Mutating a minibinder against a calcineurin-like phosphoesterase domain

The target is a calcineurin-like phosphoesterase domain-containing protein from the Bacteroidota/Chlorobiota group.

Target sequence: MYDIIGDIHGHAYHLEKLLLKMGYRKKNGCYFHSERKVVFVGDFIDRGPMIREALKIARSMTENGNALAVIGNHEYNALCYHTKNERGEWMRDHSERKMLQHSETLKQFKHHVKEKICLLICRFQVSMTSEVLNYRSLKLQKS

Starting binder: QKPEYRVKSIPKIKGKFFLAAVLKRSPDGKTRDLVFFFSDGSEVDVEVEANSLEAAILVVLEVKRRLR

The two are predicted to dock like this:
Amino acid sequence: MYDIIGDIHGHAYHLEKLLLKMGYRKKNGCYFHSERKVVFVGDFIDRGPMIREALKIARSMTENGNALAVIGNHEYNALCYHTKNERGEWMRDHSERKMLQHSETLKQFKHHVKEKICLLICRFQVSMTSEVLNYRSLKLQKS
Amino acid sequence: QKPEYRVKSIPKIKGKFFLAAVLKRSPDGKTRDLVFFFSDGSEVDVEVEANSLEAAILVVLEVKRRLR
Repeated sequence: MYDIIGDIHGHAYHLEKLLLKMGYRKKNGCYFHSERKVVFVGDFIDRGPMIREALKIARSMTENGNALAVIGNHEYNALCYHTKNERGEWMRDHSERKMLQHSETLKQFKHHVKEKICLLICRFQVSMTSEVLNYRSLKLQKS
Repeated sequence: QKPEYRVKSIPKIKGKFFLAAVLKRSPDGKTRDLVFFFSDGSEVDVEVEANSLEAAILVVLEVKRRLR
């Protein structure tokens, strides 16, 4: 049985309340359900006040086999925001609008944002099939 | 092998913020219902035919996109 969760955007307390409502309980510091697993569909970062805490929950669950995860538009955009192409140009521009959309992640991570997002991708992408990954890639190109 | 899905209808859900979707089990391996949970505490049943977990995830992603 699967519970598909997304659009967390740093709202770790809401995520915890949702997991408890669905019957998950902490076991050895990690949310667990004997019959159910979570599928996180990205958008963990930006907007909310507890991005690191939300990621810690999702990461611990995926590492313990209690969840699967993919990245969302906000994680893909963050990689582009922090990556330069061969010409030294940012793959996502740093316009005021795009900086503001990303501002809570910049504030809460401070340094090494790209490296932190890359670690999430490495830990998450092996959990999903190529068709889901291809769909996300195609949709991210359009945003 | 390929994810295949069909959504019978998508109810009006504009103005709501998505939290989660729960897959209800199908005895034949098809996922028949997704229950969507929103930040205002409302729940919406969406009738779907999905041949796999991957197909159900694609339905959720499409519903999220239409909420924007």

Every structure and effect here is predicted, and none comes from a binding measurement.

The first round tests E54->F with A56->L, and the variant is predicted to bind less strongly than the starting binder, our initial reference. In the binder's helix, E54 rests against target T129 and V132, while A56 only grazes target I4. Added bulk may crowd the helix, but the variant has no reliable pose to check. Both mutations are dropped.

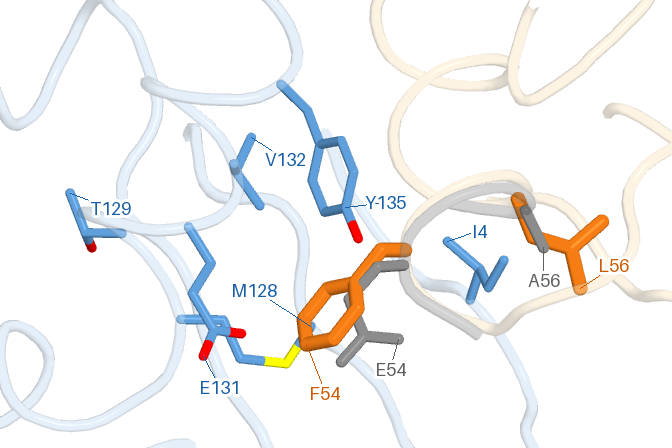
E54->F and A56->L near target I4, T129 and V132, with old side chains gray, new ones orange and target residues blue. Each close-up shows one of several predicted models, with close polar atoms joined by dashes; the text counts only contacts that most of the models share.

F18->Q with E54->W yields a looser predicted binder. Binder F18, in a loop, lies against target G6 and D7, and glutamine gives up its hydrophobic ring. Position 54 again receives a large aromatic. The complex cannot be placed confidently, so either could be responsible, and the reference stays.

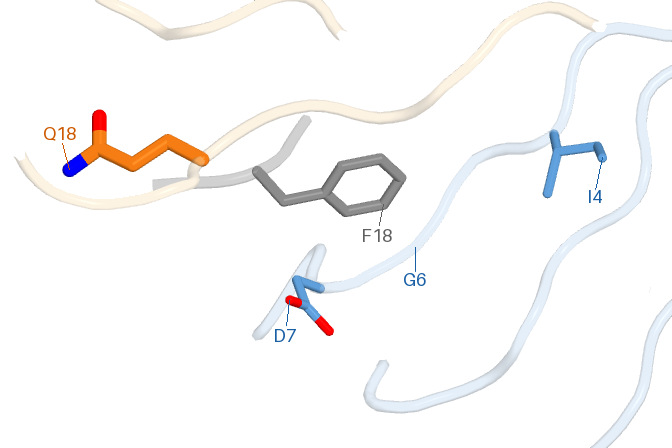
F18->Q, laid onto the earlier design's pose, beside target I4, G6 and D7.

For L19->E, L61->F and K64->F, predicted affinity is compromised. Binder L19 pairs its backbone with target G6, L61 nestles against target V41, Y135 and R136, and K64 forms salt bridges with target D7 and D43. No dependable pose emerges. Losing the charge pairing or crowding the helix face are plausible causes, and the set is discarded.

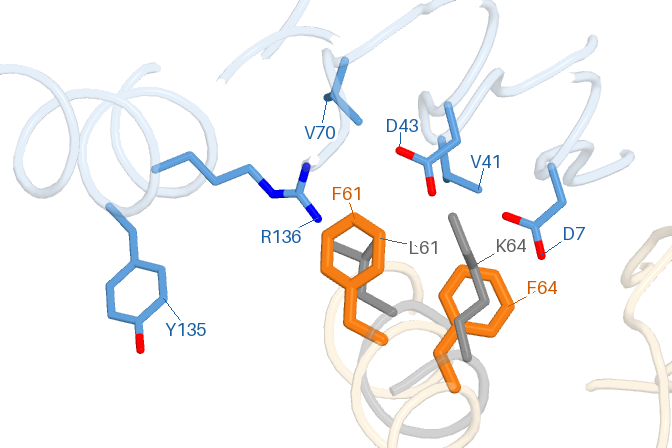
L61->F and K64->F among target D7, V41, D43, Y135 and R136.

Next come V7->L, A20->V and V35->T, and this variant is predicted to bind more strongly than the reference. Binder positions 7 and 35 make no lasting target contact before or after. On the binder's second strand, A20 touches target I5 and L18, and valine also reaches target M22. Better filling of that hydrophobic patch is the likely explanation, though it is not tested alone. All three are carried forward.

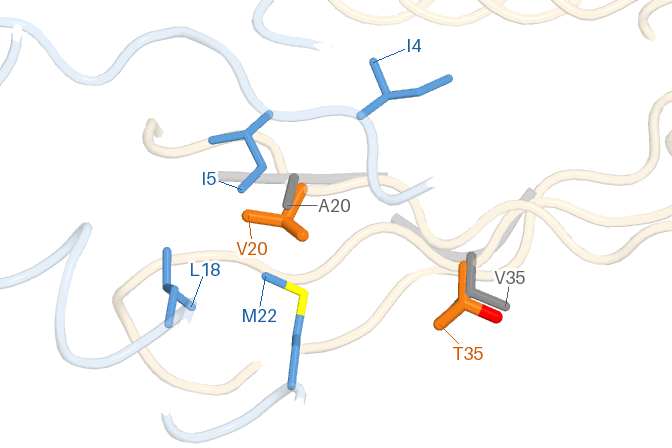
A20->V and V35->T, with target I4, I5, L18 and M22.

F18->W, L53->P and E62->D together give a much looser binder in the prediction. Binder F18 now sits against target I8, H11 and H14, L53 covers target Y2 and V39, and E62 just brushes target Y135. With no trustworthy pose, my suspicion falls on proline, which lacks a backbone NH and can distort a helix, though the larger tryptophan may matter too. None is kept.

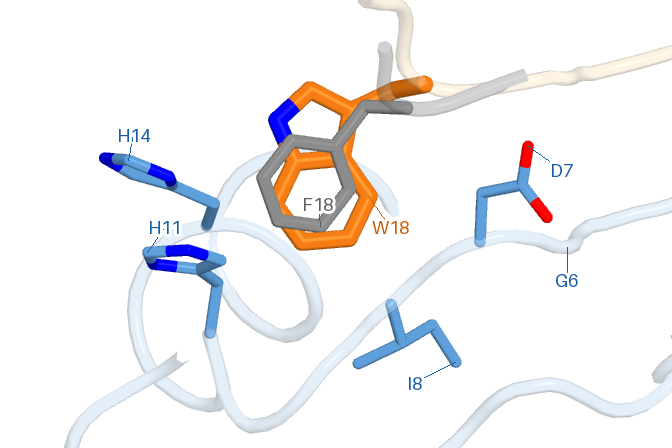
F18->W near target G6, D7, I8, H11 and H14.

With L19->Q, V60->W and K64->N, expected affinity is severely compromised. Binder L19 hydrogen-bonds to target G6 through its backbone, which glutamine could do too. But V60 sits against target I4, where tryptophan may not fit, and asparagine cannot reproduce K64's salt bridges to target D7 and D43. No convincing pose is available to separate these effects, and the reference stands.

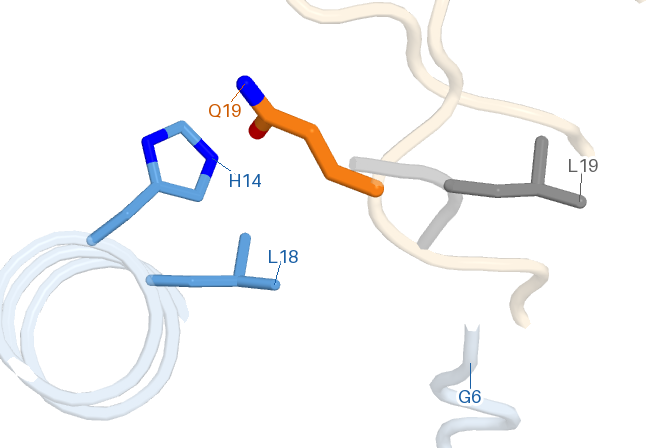
L19->Q beside target G6, H14 and L18.

The V22->R, R32->L variant is computed to bind more strongly than the reference. Binder V22 hardly meets the target, whereas arginine forms a salt bridge with target D3, hydrogen-bonds to the backbone of target M22, and lies along target M22 and R36. Those gains apparently outweigh having R36's positive charge nearby. Binder L32 lightly touches target M1, and binder L23 gains contacts with target M1 and R36. The pair joins the reference.

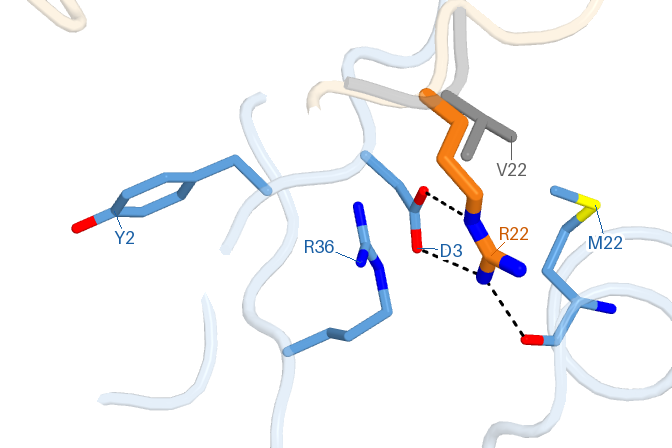
V22->R among target Y2, D3, M22 and R36.

V48->A with R68->Q yields a tighter predicted binder. Binder position 48 stays away from the target, and glutamine loses the salt bridges that the terminal R68 makes with target D7 and D43. Elsewhere, binder F17 gains target H11 and H14 and binder F18 gains target I5, while some other packing disappears. The contacts don't clearly explain the improvement, but both mutations are kept.

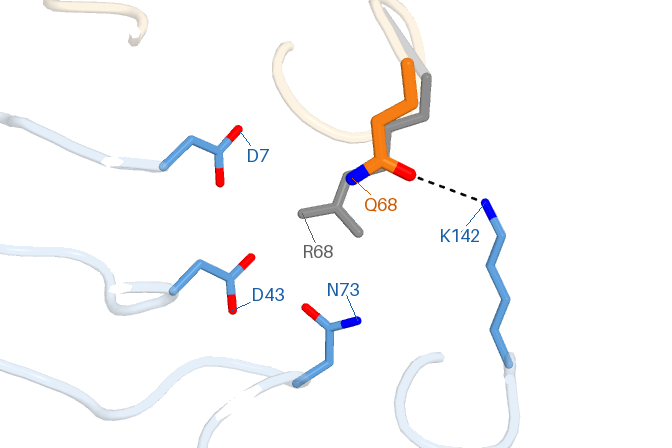
R68->Q near target D7 and D43.

For L23->P, E54->L and R65->I, predicted affinity falls sharply. Binder L23 packs against target M1, Y2 and I4 and makes backbone hydrogen bonds to target Y2 and R36. Proline retains only the I4 contact. Binder L54 trades target T129 for V132, and I65 adds target Y135 to its K139 contact. Broken strand pairing is the most likely cause, and all three are dropped.

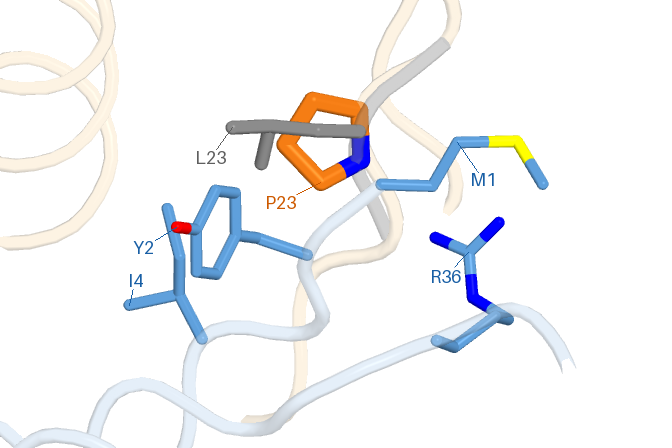
L23->P beside target M1, Y2, I4 and R36.

The variant carrying A21->G, R22->W and L61->E is predicted to bind far less strongly than the reference. Glycine may loosen the binder strand where it pairs with target I4, tryptophan forfeits the salt bridge to target D3, and glutamate puts a charge where leucine covers target V41 and Y135. Any of these could hurt, and there is no credible pose to judge from. The reference is unchanged.

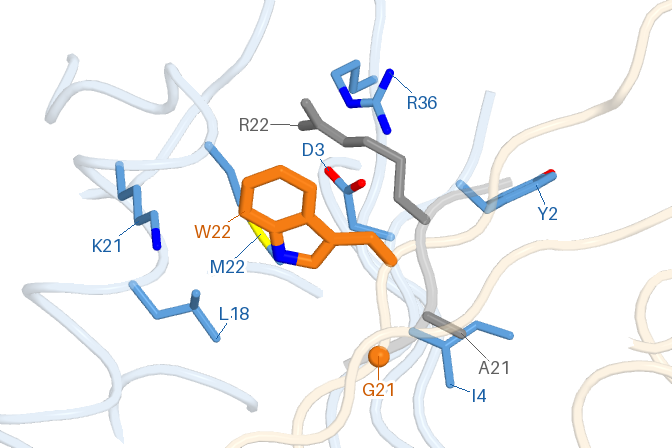
R22->W and A21->G near target D3, I4, M22 and R36.

F17->G with A21->F gives a much looser predicted binder. Glycine loses the binder loop's F17 contacts with target H11 and H14. Binder F21 keeps its backbone bond to target I4 and adds side-chain packing there, but binder L23 and L32 both lose target M1. Perhaps the ring displaces the strand, or the glycine makes the loop too flexible. Neither is kept.

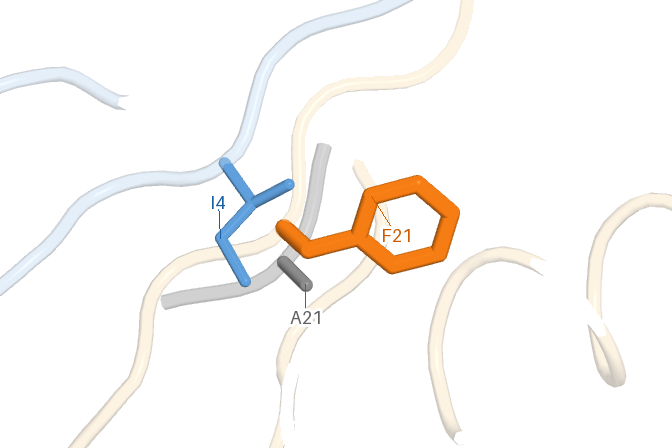
A21->F next to target I4.

With E54->D and L58->H, predicted affinity is essentially unaltered. Binder position 54 moves from target T129 to Y135 and the like-charged E131. Binder L58 touches target E131, V132 and Y135, while histidine keeps only Y135. This part of the helix seems to tolerate polar replacements despite the thinner packing. The reference stays.

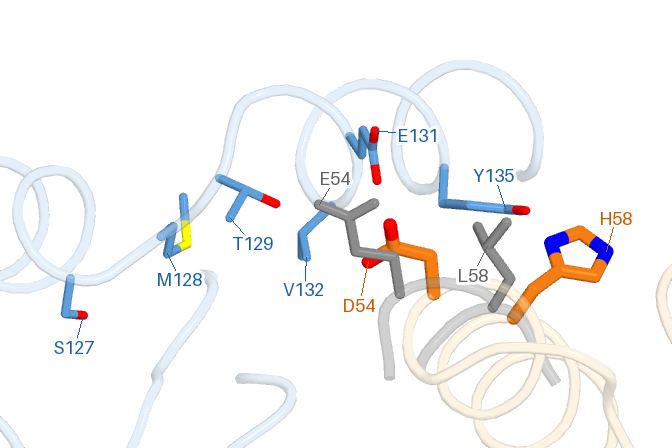
E54->D and L58->H near target T129, E131, V132 and Y135.

The F18->I, L23->V, L67->Q variant is expected to bind about as strongly as the reference. Binder I18 keeps target I8, H14, L15 and L18 but gives up target I5 and D7. Binder V23 loses target M1 while preserving the backbone bonds, and position 67 stays clear of the target. Smaller hydrophobic side chains seem adequate at 18 and 23, but the set is not adopted.

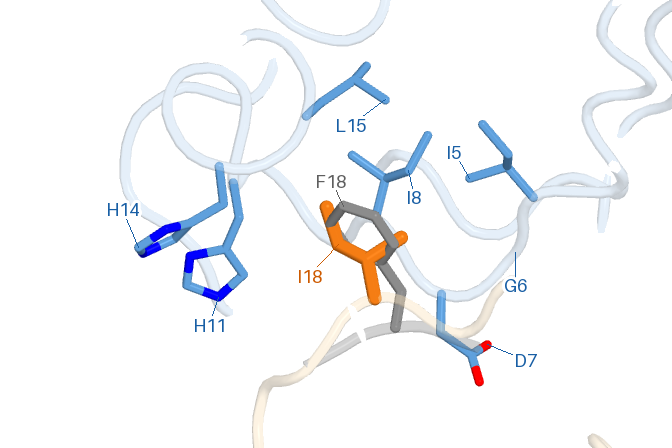
F18->I among target I5, D7, I8, H14 and L15.

F18->I, now with K24->E and K64->M, yields a tighter predicted binder. Binder I18 makes the same contacts as in the previous round. Binder K24 only skims target M1, whereas glutamate forms a salt bridge with target R36. Binder M64 gives up lysine's salt bridges and instead packs against target G6, D7, V41 and D43. Since F18->I was part of a neutral set, the gain probably comes from position 24, 64 or both. All three enter the reference.

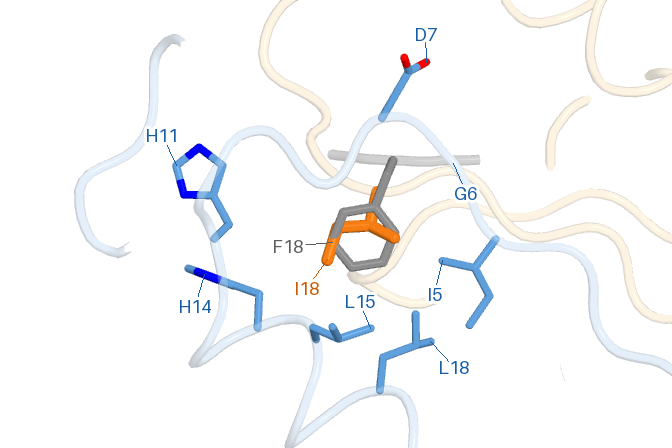
F18->I with target I5, D7, H14, L15 and L18.

For L23->V with I57->V, computed affinity is about unchanged. Binder V23 again keeps its backbone bonds and loses target M1, as does binder L32. In the helix, I57 touches target V39, M128 and V132, while valine reaches only M128. Modest trimming appears tolerable but brings no gain, so the reference stays.

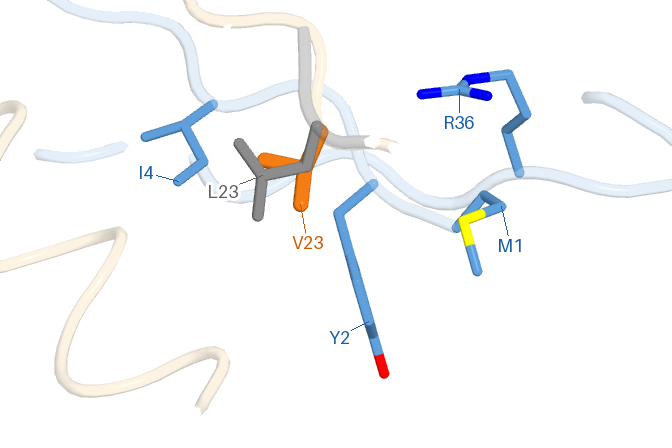
L23->V beside target M1, Y2, I4 and R36.

The K8->T, L23->V variant is predicted to bind about as strongly as the reference. Binder loop position 8 has no persistent target contact either way, and V23 behaves as before. Set against the proline result, this suggests that backbone pairing at 23 matters more than reaching target M1. Neither mutation is carried forward.

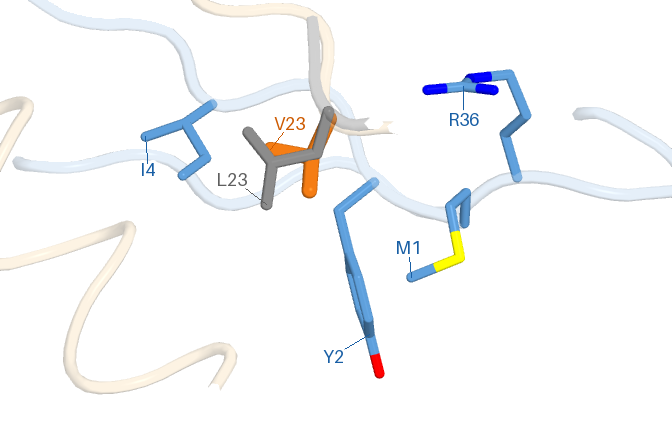
L23->V with target M1, Y2, I4 and R36.

I18->E with R22->Y produces a much looser predicted binder. Glutamate touches target H11 and hydrogen-bonds to target H14, but abandons the hydrophobic target residues I8, L15 and L18. Tyrosine loses the salt bridge to target D3 and pairs its backbone with target I4. Binder L19 also loses its bond to target G6, and binder V20 leaves target L18 and M22, suggesting that the strand has slipped. Both mutations are dropped.

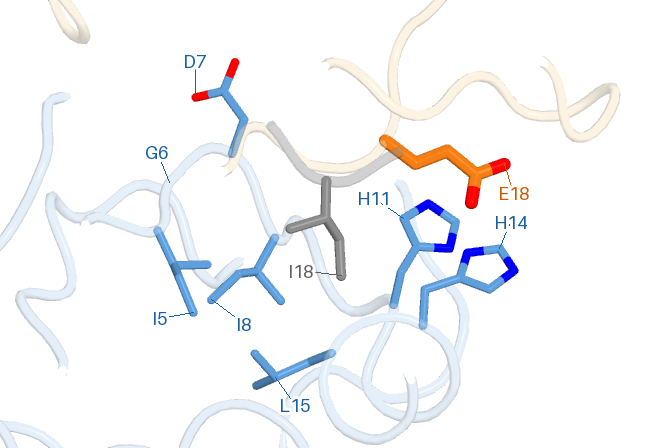
I18->E near target I8, H11, H14 and L15.

The best design overall is the reference set by the F18->I, K24->E, K64->M round. It also carries V7->L, A20->V, V22->R, R32->L, V35->T, V48->A and R68->Q. It is predicted to bind far more strongly than the starting binder, with a confidently modelled interface.

Final binder: QKPEYRLKSIPKIKGKFILVARLERSPDGKTLDLTFFFSDGSEVDVEAEANSLEAAILVVLEVMRRLQ

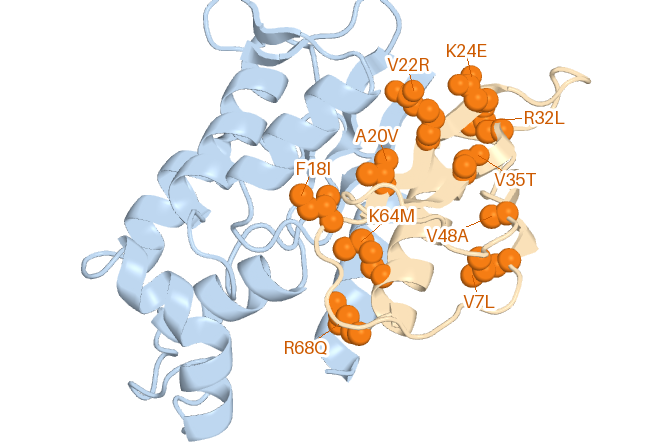
The whole final complex, with the target pale blue, the binder pale orange and side chains that differ from the start as orange spheres.

For this target, the predictions favor a binder strand whose backbone at L19, A21 and L23 pairs with target G6, I4 and Y2. Along it, they favor isoleucine or phenylalanine at binder 18 for target I8, L15 and L18, valine at 20 for target I5, L18 and M22, alanine at 21, and leucine or valine at 23. Charges suit the positions with a partner: binder R22 for target D3 and binder E24 for target R36.

On the binder helix, they favor aliphatic side chains at 53, 57, 60 and 61, covering target Y2, I4, V39, V41, M128 and Y135. Methionine suits binder 64, so target D7 and D43 do not appear to require a positive partner. Binder 54 and 58 tolerate some polar residues.

The predictions disfavor sets containing proline at binder 23 or 53, glycine at 17 or 21, glutamate at 18 or 61, or large aromatics at 21, 22, 54, 56-adjacent 60, 61 or 64. Each was tried alongside other mutations, so treat these as cautions about individual residues rather than proven rules.